User: A lone phenylalanine stands among the alanines and charged residues of a mostly helical site on Sutterella 5-formyltetrahydrofolate cyclo-ligase. What suits this surface?

The target: MTKVGDKKAARKFCGALRRAADPKAYEGLMYQLAEKLRRLPGKVLGVYQPIASEPDPMPAVRSWLSEGMNRTLALPWCLDSSASVMVYRIWHPGEALVPDAAGIPAAAGQQVIPDILLVPCLGWSAKHFRLGYGGGYFDRYLAALAKNGIHPQVVGIAYAACKVDDALFDSLDLPMDFVITECGEME

The starting 76-residue minibinder: SKKDKEIFEKEAKNAMRKFKKDPEKNFDDLLVLIVKAFRKKNKKTYEELVKTAKKYPLKGQANDLKLFLKALKEMQ

Backbone model:
């Protein structure tokens, strides 16, 4: 859809599409995400606090929490904003948040490595690459885990219309394990 | 519904008015309304929004708009 080297245009296009998503698309996305989470093994789910037009994952996340035993959530914690370094810390819904190194409200719980990572996508590609805002936190986190042989299941959360060309990505990009849209799990 | 259409058309007129006053600040909001009009198949409002976006071309935004509209039409 978008030409090679045109990430700026792709972000603008996908940004408008995501902002224009109607409530039925969001409801469908939450249904599909909940269905996928039921089929994944794991007890520690890395979630995110939605910013801008990111879909709030909590309806699906709450279903996951309520339907299983010994399930725990974790939120990102910025350790160094200048180097784009983060970890995940255990969070129980209802707990007060405290500012992290970047001043962002975050969970103050024990540091943990999630089994499953929910990642909001501005766009997604057929090979499951993620188009984000370019901050590098998630990419760096996954690369650090991979160097230590650790591979959480990465679940991208996107709207189907926000599909972008694989050509925007290169050999340094890591694909997500799954892309979930309101249309289901993308092949 | 007819009420939803009227609400949307009022929203679109407001977005166009804001865009004309400050095109740089309000360009992204106008693009959102273009997408909404396209998806609703509201041809008249879509054409008004696109005409407005083209009438006030800004550096860099003209190319972004061209690519945006091409991509949007390819979705059909």
């Amino acid at each position: 859809m978008t030409k090679v080297g045109d990430k700026k245009a792709a972000r603008k296009f996908c940004g408008a599409l995501r902002r224009a998503a109607d409530p039925k698309a969001y409801e469908g996305l939450m249904y599909q995400l909940a269905e996928k989470l039921r089929r994944l093994p794991g007890k520690v789910l890395g979630v995110y606090q939605p910013i801008a037009s990111e879909p709030d994952p909590m309806p699906a996340v709450r279903s996951w929490l309520s339907e299983g035993m010994n399930r725990t959530l974790a939120l990102p914690w910025c350790l160094d904003s200048s180097a784009s370094v983060m970890v995940y810390r255990i969070w129980h819904p209802g707990e007060a948040l405290v500012p992290d190194a970047a001043g962002i409200p975050a969970a103050a719980g024990q540091q943990v490595i999630p089994d499953i990572l929910l990642v909001p996508c501005l766009g997604w590609s057929a090979k499951h690459f993620r188009l984000g805002y370019g901050g590098g936190y998630f990419d760096r986190y996954l690369a650090a885990l991979a160097k230590n042989g650790i591979h959480p299941q990465v679940v991208g959360i996107a709207y189907a219309a926000c599909k972008v060309d694989d050509a925007l990505f290169d050999s340094l990009d890591l694909p997500m394990d799954f892309v979930i849209t309101e249309c289901g799990e993308m092949e | 519904s007819k009420k939803d259409k009227e609400i949307f058309e009022k929203e679109a007129k407001n977005a166009m008015r804001k865009f004309k006053k400050d095109p740089e600040k309000n360009f992204d909001d106008l693009l959102v309304l273009i997408v909404k009009a396209f998806r609703k198949k509201n041809k008249k409002t879509y054409e008004e929004l696109v005409k407005t976006a083209k009438k006030y071309p800004l550096k860099g935004q003209a190319n972004d708009l061209k690519l945006f509209l091409k991509a949007l039409k390819e979705m059909q």

Model: That phenylalanine is target F13, and the binder meets the site with helices 2 and 4. All structures and outcomes here are computed predictions, untested by experiment. Each mutant is built from and compared with the reference, the best design so far.

User: Binder V32 in helix 2 rests against target A16, R19 and A20, while L72 in helix 4 grazes F13 and L17. Could V32→M with L72→F weaken the interaction?

Model: Yes, it is predicted to weaken greatly. No reliable pose emerges, so crowding by the larger side chains is only a guess.

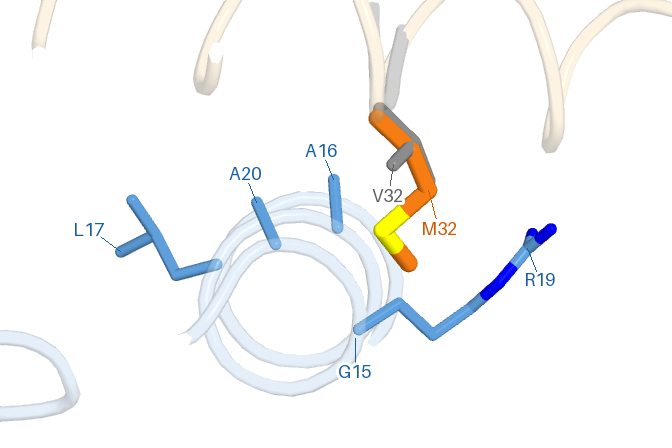
V32→M overlaid on the reference pose near target A16, R19 and A20, with the old side chain gray, the new orange and the target blue. These views use one predicted model apiece and draw its polar contacts as dashes; a bond that most other predictions lack is treated as absent in the text.

User: In helix 4, F68 covers target F13 and A16, and M75 meets target L17 and A161. True or false: F68→Y with M75→A would boost affinity.

Model: False; predicted affinity falls sharply, and the placement is uncertain. Burying a hydroxyl or losing methionine's reach could be responsible.

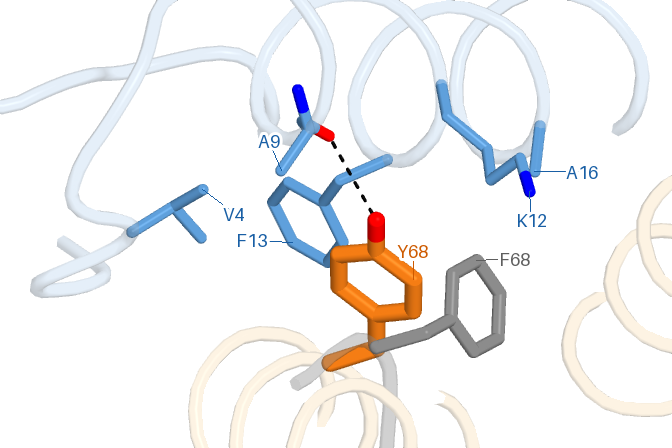
F68→Y beside target F13 and A16.

User: Along helix 2, L31 touches target K12, K36 touches target A20, and R39 hydrogen-bonds to the target's L17 backbone. How do L31→K, K36→I and R39→D alter recognition?

Model: Modelled recognition worsens greatly, leaving no dependable pose. The new lysine may repel target K12, and aspartate cannot donate arginine's hydrogen bond.

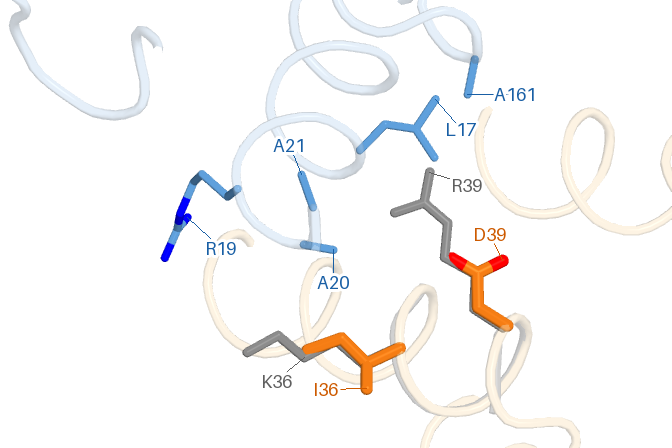
R39→D and K36→I overlaid on the reference pose near target L17 and A20.

User: In helix 4, N63 has no lasting contact, and F68 lies against target F13 and A16. Your verdict on N63→H with F68→A: tighter, looser or the same?

Model: Tighter, by prediction, and this becomes the reference. A68 still touches target F13, while H63 has no steady partner. Binder L31 gains target A16, L72 settles against F13, and binder Q61 hydrogen-bonds to target K12, though R39 loses its backbone bond. Removing the bulky ring may let the helices sit closer, but neither swap is tested alone.

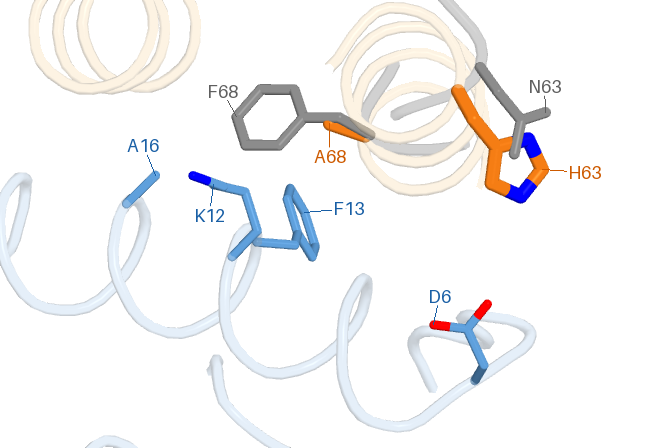
F68→A and N63→H with target D6, F13 and A16.

User: N26 in helix 2 and K51 in helix 3 lack steady contacts; A71 in helix 4 touches target F13. Is binding lost with N26→H, K51→E and A71→G?

Model: Yes, predicted binding declines steeply, with no trustworthy pose. Glycine may remove useful packing and loosen the helix, although the other swaps could contribute.

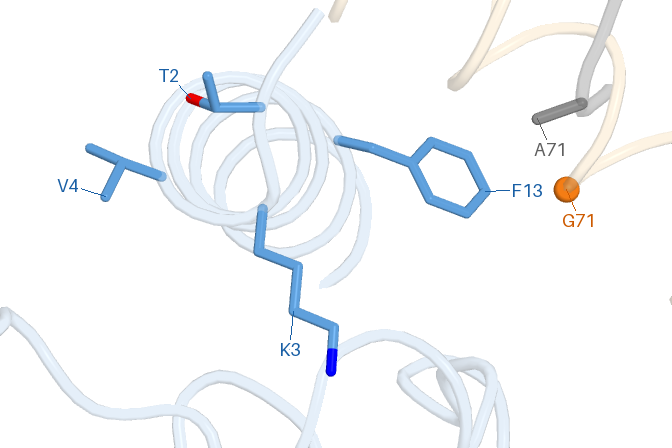
A71→G near target F13.

User: In helix 4, L67 touches target A9, while K59 and K66 have no steady partners. Can K59→P, K66→E and L67→Y be regarded as beneficial?

Model: Yes, they are predicted to help, and this mutant becomes the reference. Y67 spans target A9, A10 and F13; P59 and E66 make no lasting contact. Binder H63 now hydrogen-bonds to target D6, and binder V35 and D64 gain target F13 and A9 respectively, while Q61 loses its bond. The broad ring plausibly covers the small alanines better than leucine does.

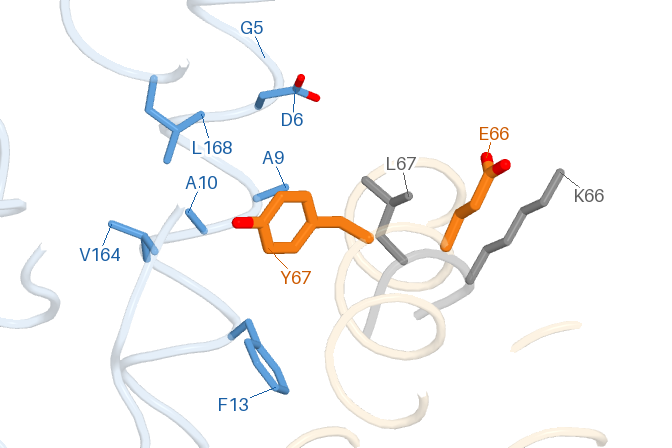
L67→Y and K66→E with target A9, A10 and F13.

User: Binder K36 touches target A20, and loop residue P57 has no steady contact. Could K36→R with P57→K weaken the interaction?

Model: Unlikely; it is expected to stay similar, so the reference stands. R36 keeps the A20 contact and K57 finds no partner, though V35 slips off target F13. Either long, positive side chain seems adequate at 36.

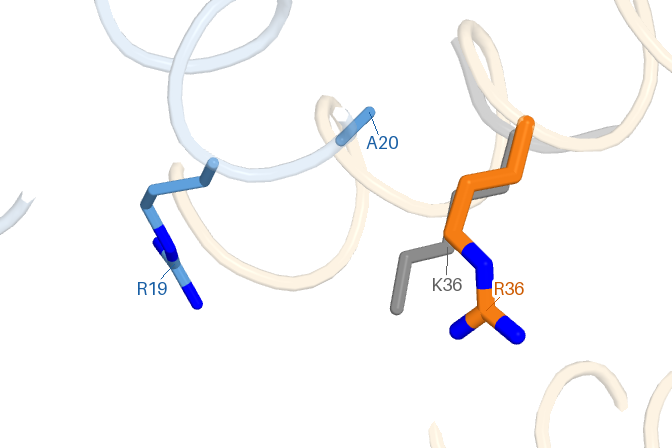
K36→R beside target R19 and A20.

User: D4 in helix 1 has no steady contact, and R39 now only brushes target L17, A20, A21 and A161. True or false: D4→A with R39→Y would raise affinity.

Model: False; computed affinity stays about level, and neither swap is kept. Y39 leans on target L17, apparently adding little, while A4 stays unengaged.

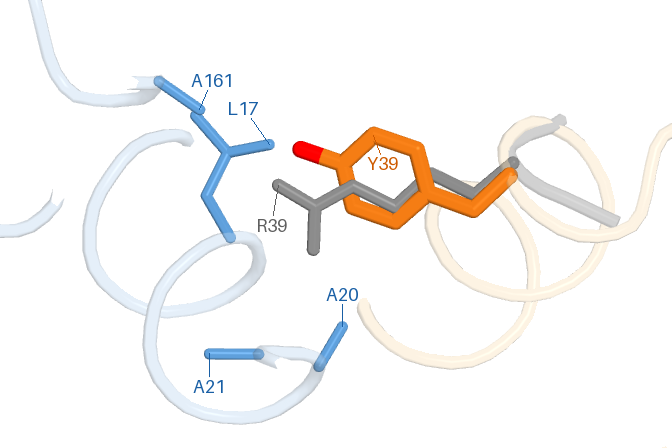
R39→Y near target L17, A20 and A161.

User: Binder D29 forms a salt bridge with target R19, V32 touches target A16 and R19, and H63 bonds to target D6. How do D29→F, V32→L and H63→N alter recognition?

Model: It is predicted to worsen greatly. L32 keeps valine's contacts, but F29 finds no partner, N63 only skims target G5 and A9, and L31 leaves target A16. The lost polar pairings are the likely cost.

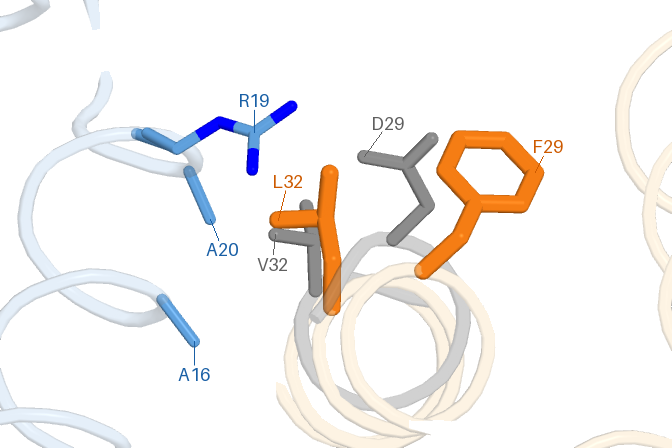
V32→L and D29→F beside target A16 and R19.

User: Binder R39 skims the target around L17, and Y67 covers target A9, A10 and F13. Tighter, looser or the same with R39→W and Y67→I?

Model: Much looser, by prediction. W39 lies against target L17, A20 and A161, and V32 regains A20. However, I67 keeps only target A9, V35 loses target F13, and H63 loses its bond. Extra packing elsewhere seemingly cannot replace the tyrosine.

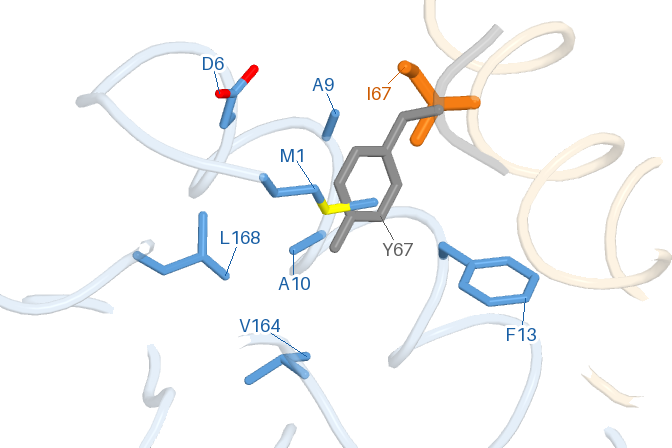
Y67→I near target A9, A10 and F13.

User: In helix 4, H63 bonds to target D6, D64 pairs with target K8 and touches A9 and K12, and K70 has no steady partner. Is binding lost with H63→L, D64→N and K70→N?

Model: Yes, modelled binding drops sharply. The pose shifts, L63 and N70 are unengaged, and V35 leaves target F13. N64 keeps the packing without the salt bridge, suggesting that the polar pairings help position this helix.

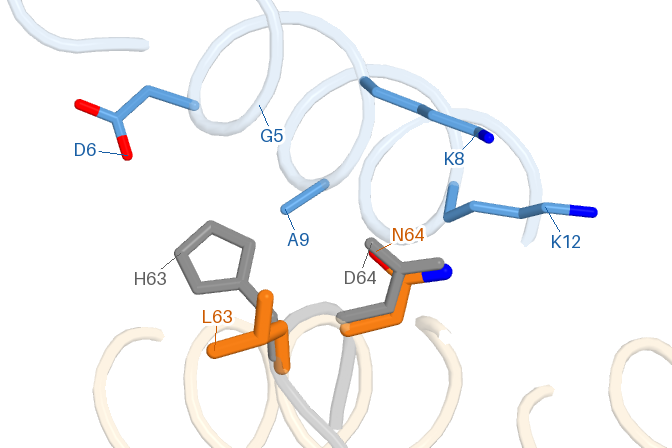
D64→N and H63→L with target D6, K8 and K12.

User: Binder V32 meets target A16 and R19, R39 grazes the target around L17, and D64 pairs with target K8. Can V32→M, R39→Q and D64→N be considered beneficial?

Model: No, they are predicted to be strongly detrimental. M32 and Q39 make only glancing contact, N64 packs without the salt bridge, and H63 loses its bond. Both the missing charge and a poor methionine fit may matter.

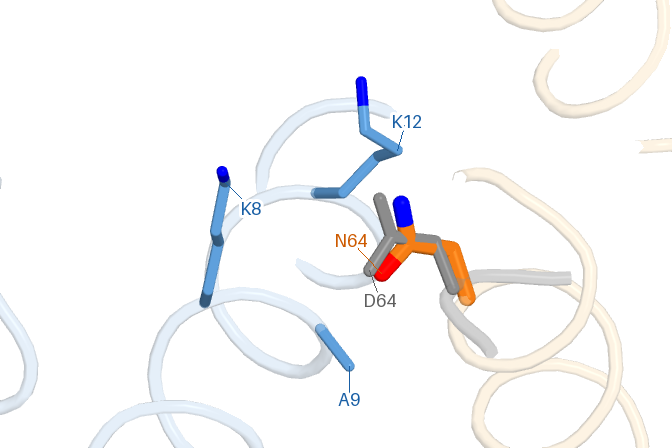
D64→N beside target K8, A9 and K12.

User: D28 in helix 2 pairs with target K12, H63 bonds to target D6, and L72 touches target F13. Could D28→E, H63→K and L72→W weaken the interaction?

Model: Yes, severe weakening is expected. Tryptophan may be too large, but without a credible pose the contacts cannot explain the result.

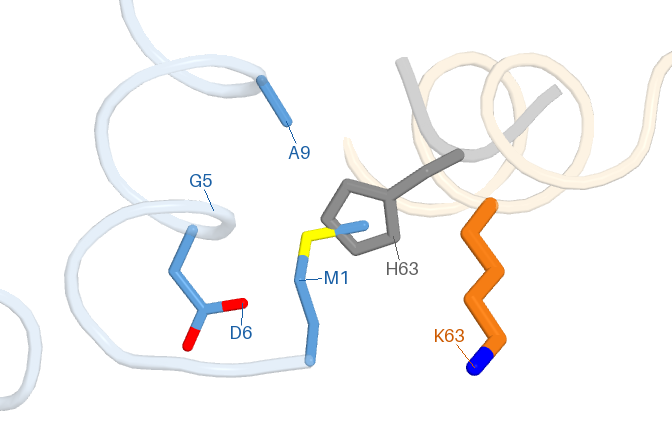
H63→K near target G5, D6 and A9.

User: Binder H63 bonds to target D6, E66 is unengaged, and Y67 spans target A9, A10 and F13. True or false: H63→S, E66→K and Y67→L would boost affinity.

Model: False; predicted affinity falls a long way. S63 and K66 lack partners, L67 reaches only target A9, and binder V35 and D64 lose packing. Serine and leucine probably lack the reach of the rings they replace.

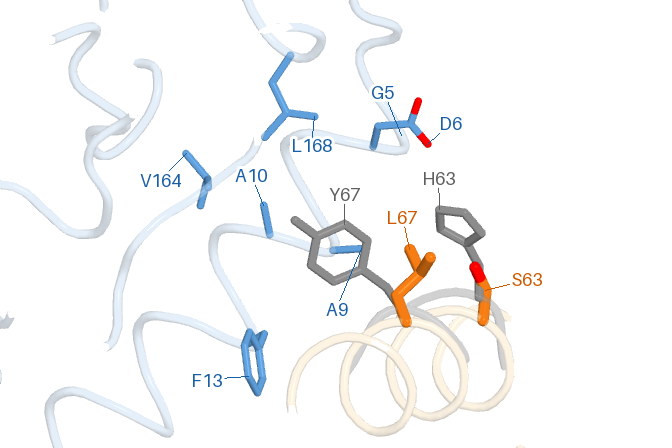
Y67→L and H63→S with target D6, A9 and F13.

User: Binder V32 sits against target A16 and R19, and L72 against target F13. How do V32→I and L72→F alter recognition?

Model: Computed recognition is far poorer, with no settled placement. Both mutants containing L72→F fare badly, hinting at limited room, but both also change position 32.

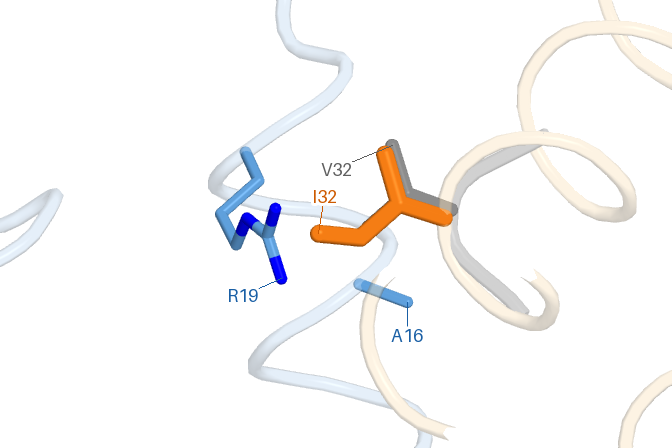
V32→I overlaid on the reference pose near target A16 and R19.

User: V35 in helix 2 touches target F13 and L17, Y67 covers target A9, A10 and F13, and binder L72 also meets F13. Is binding lost with V35→A, Y67→L and L72→Y?

Model: Yes, a large decline is predicted, and no reliable pose remains. Changing so much around target F13 probably disrupts the fit against its ring.

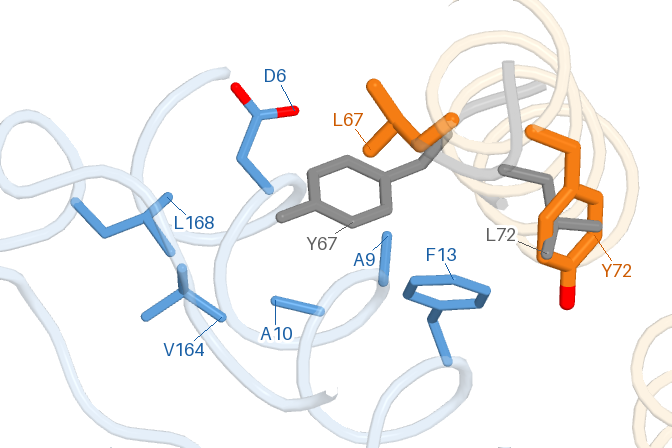
Y67→L and L72→Y overlaid on the reference pose near target A9, A10 and F13.

User: Which design is best overall?

Model: The one carrying N63→H and F68→A together with K59→P, K66→E and L67→Y. It is predicted to bind far better than the start, with a confidently modelled interface.

Its sequence: SKKDKEIFEKEAKNAMRKFKKDPEKNFDDLLVLIVKAFRKKNKKTYEELVKTAKKYPLPGQAHDLEYALKALKEMQ

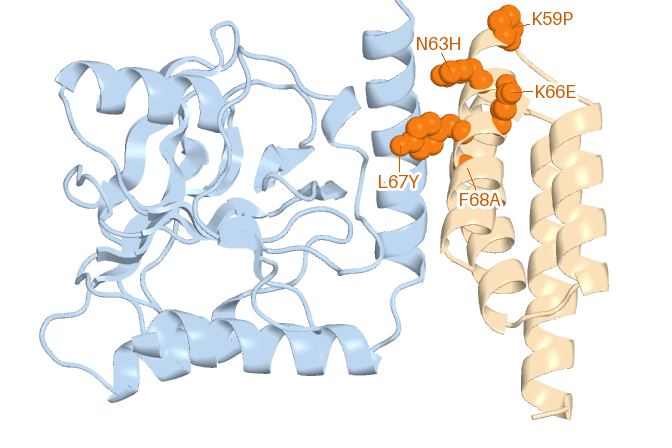
The final complex, with the target pale blue, the binder pale orange and side chains changed from the start as orange spheres.

User: What does this target want from a binder?

Model: The predictions favor a snug, largely nonpolar cradle for target F13, built from binder V35, Y67, A68, A71, L72 and M75, with an aromatic ring at 67 and small side chains at 68 and 71. Beside it, binder L31, V32 and K36 cover the target helix from K12 to A20. They also favor acidic residues at binder 28, 29 and 64, facing target K12, R19 and K8 respectively, and histidine at 63 for target D6.

They disfavor removing those acids, replacing H63 or Y67, enlarging 32 or 72, and trimming 35, 71 or 75, while aromatics at 39 bring no evident gain. Because every mutant combines swaps, these single-position preferences remain inferences.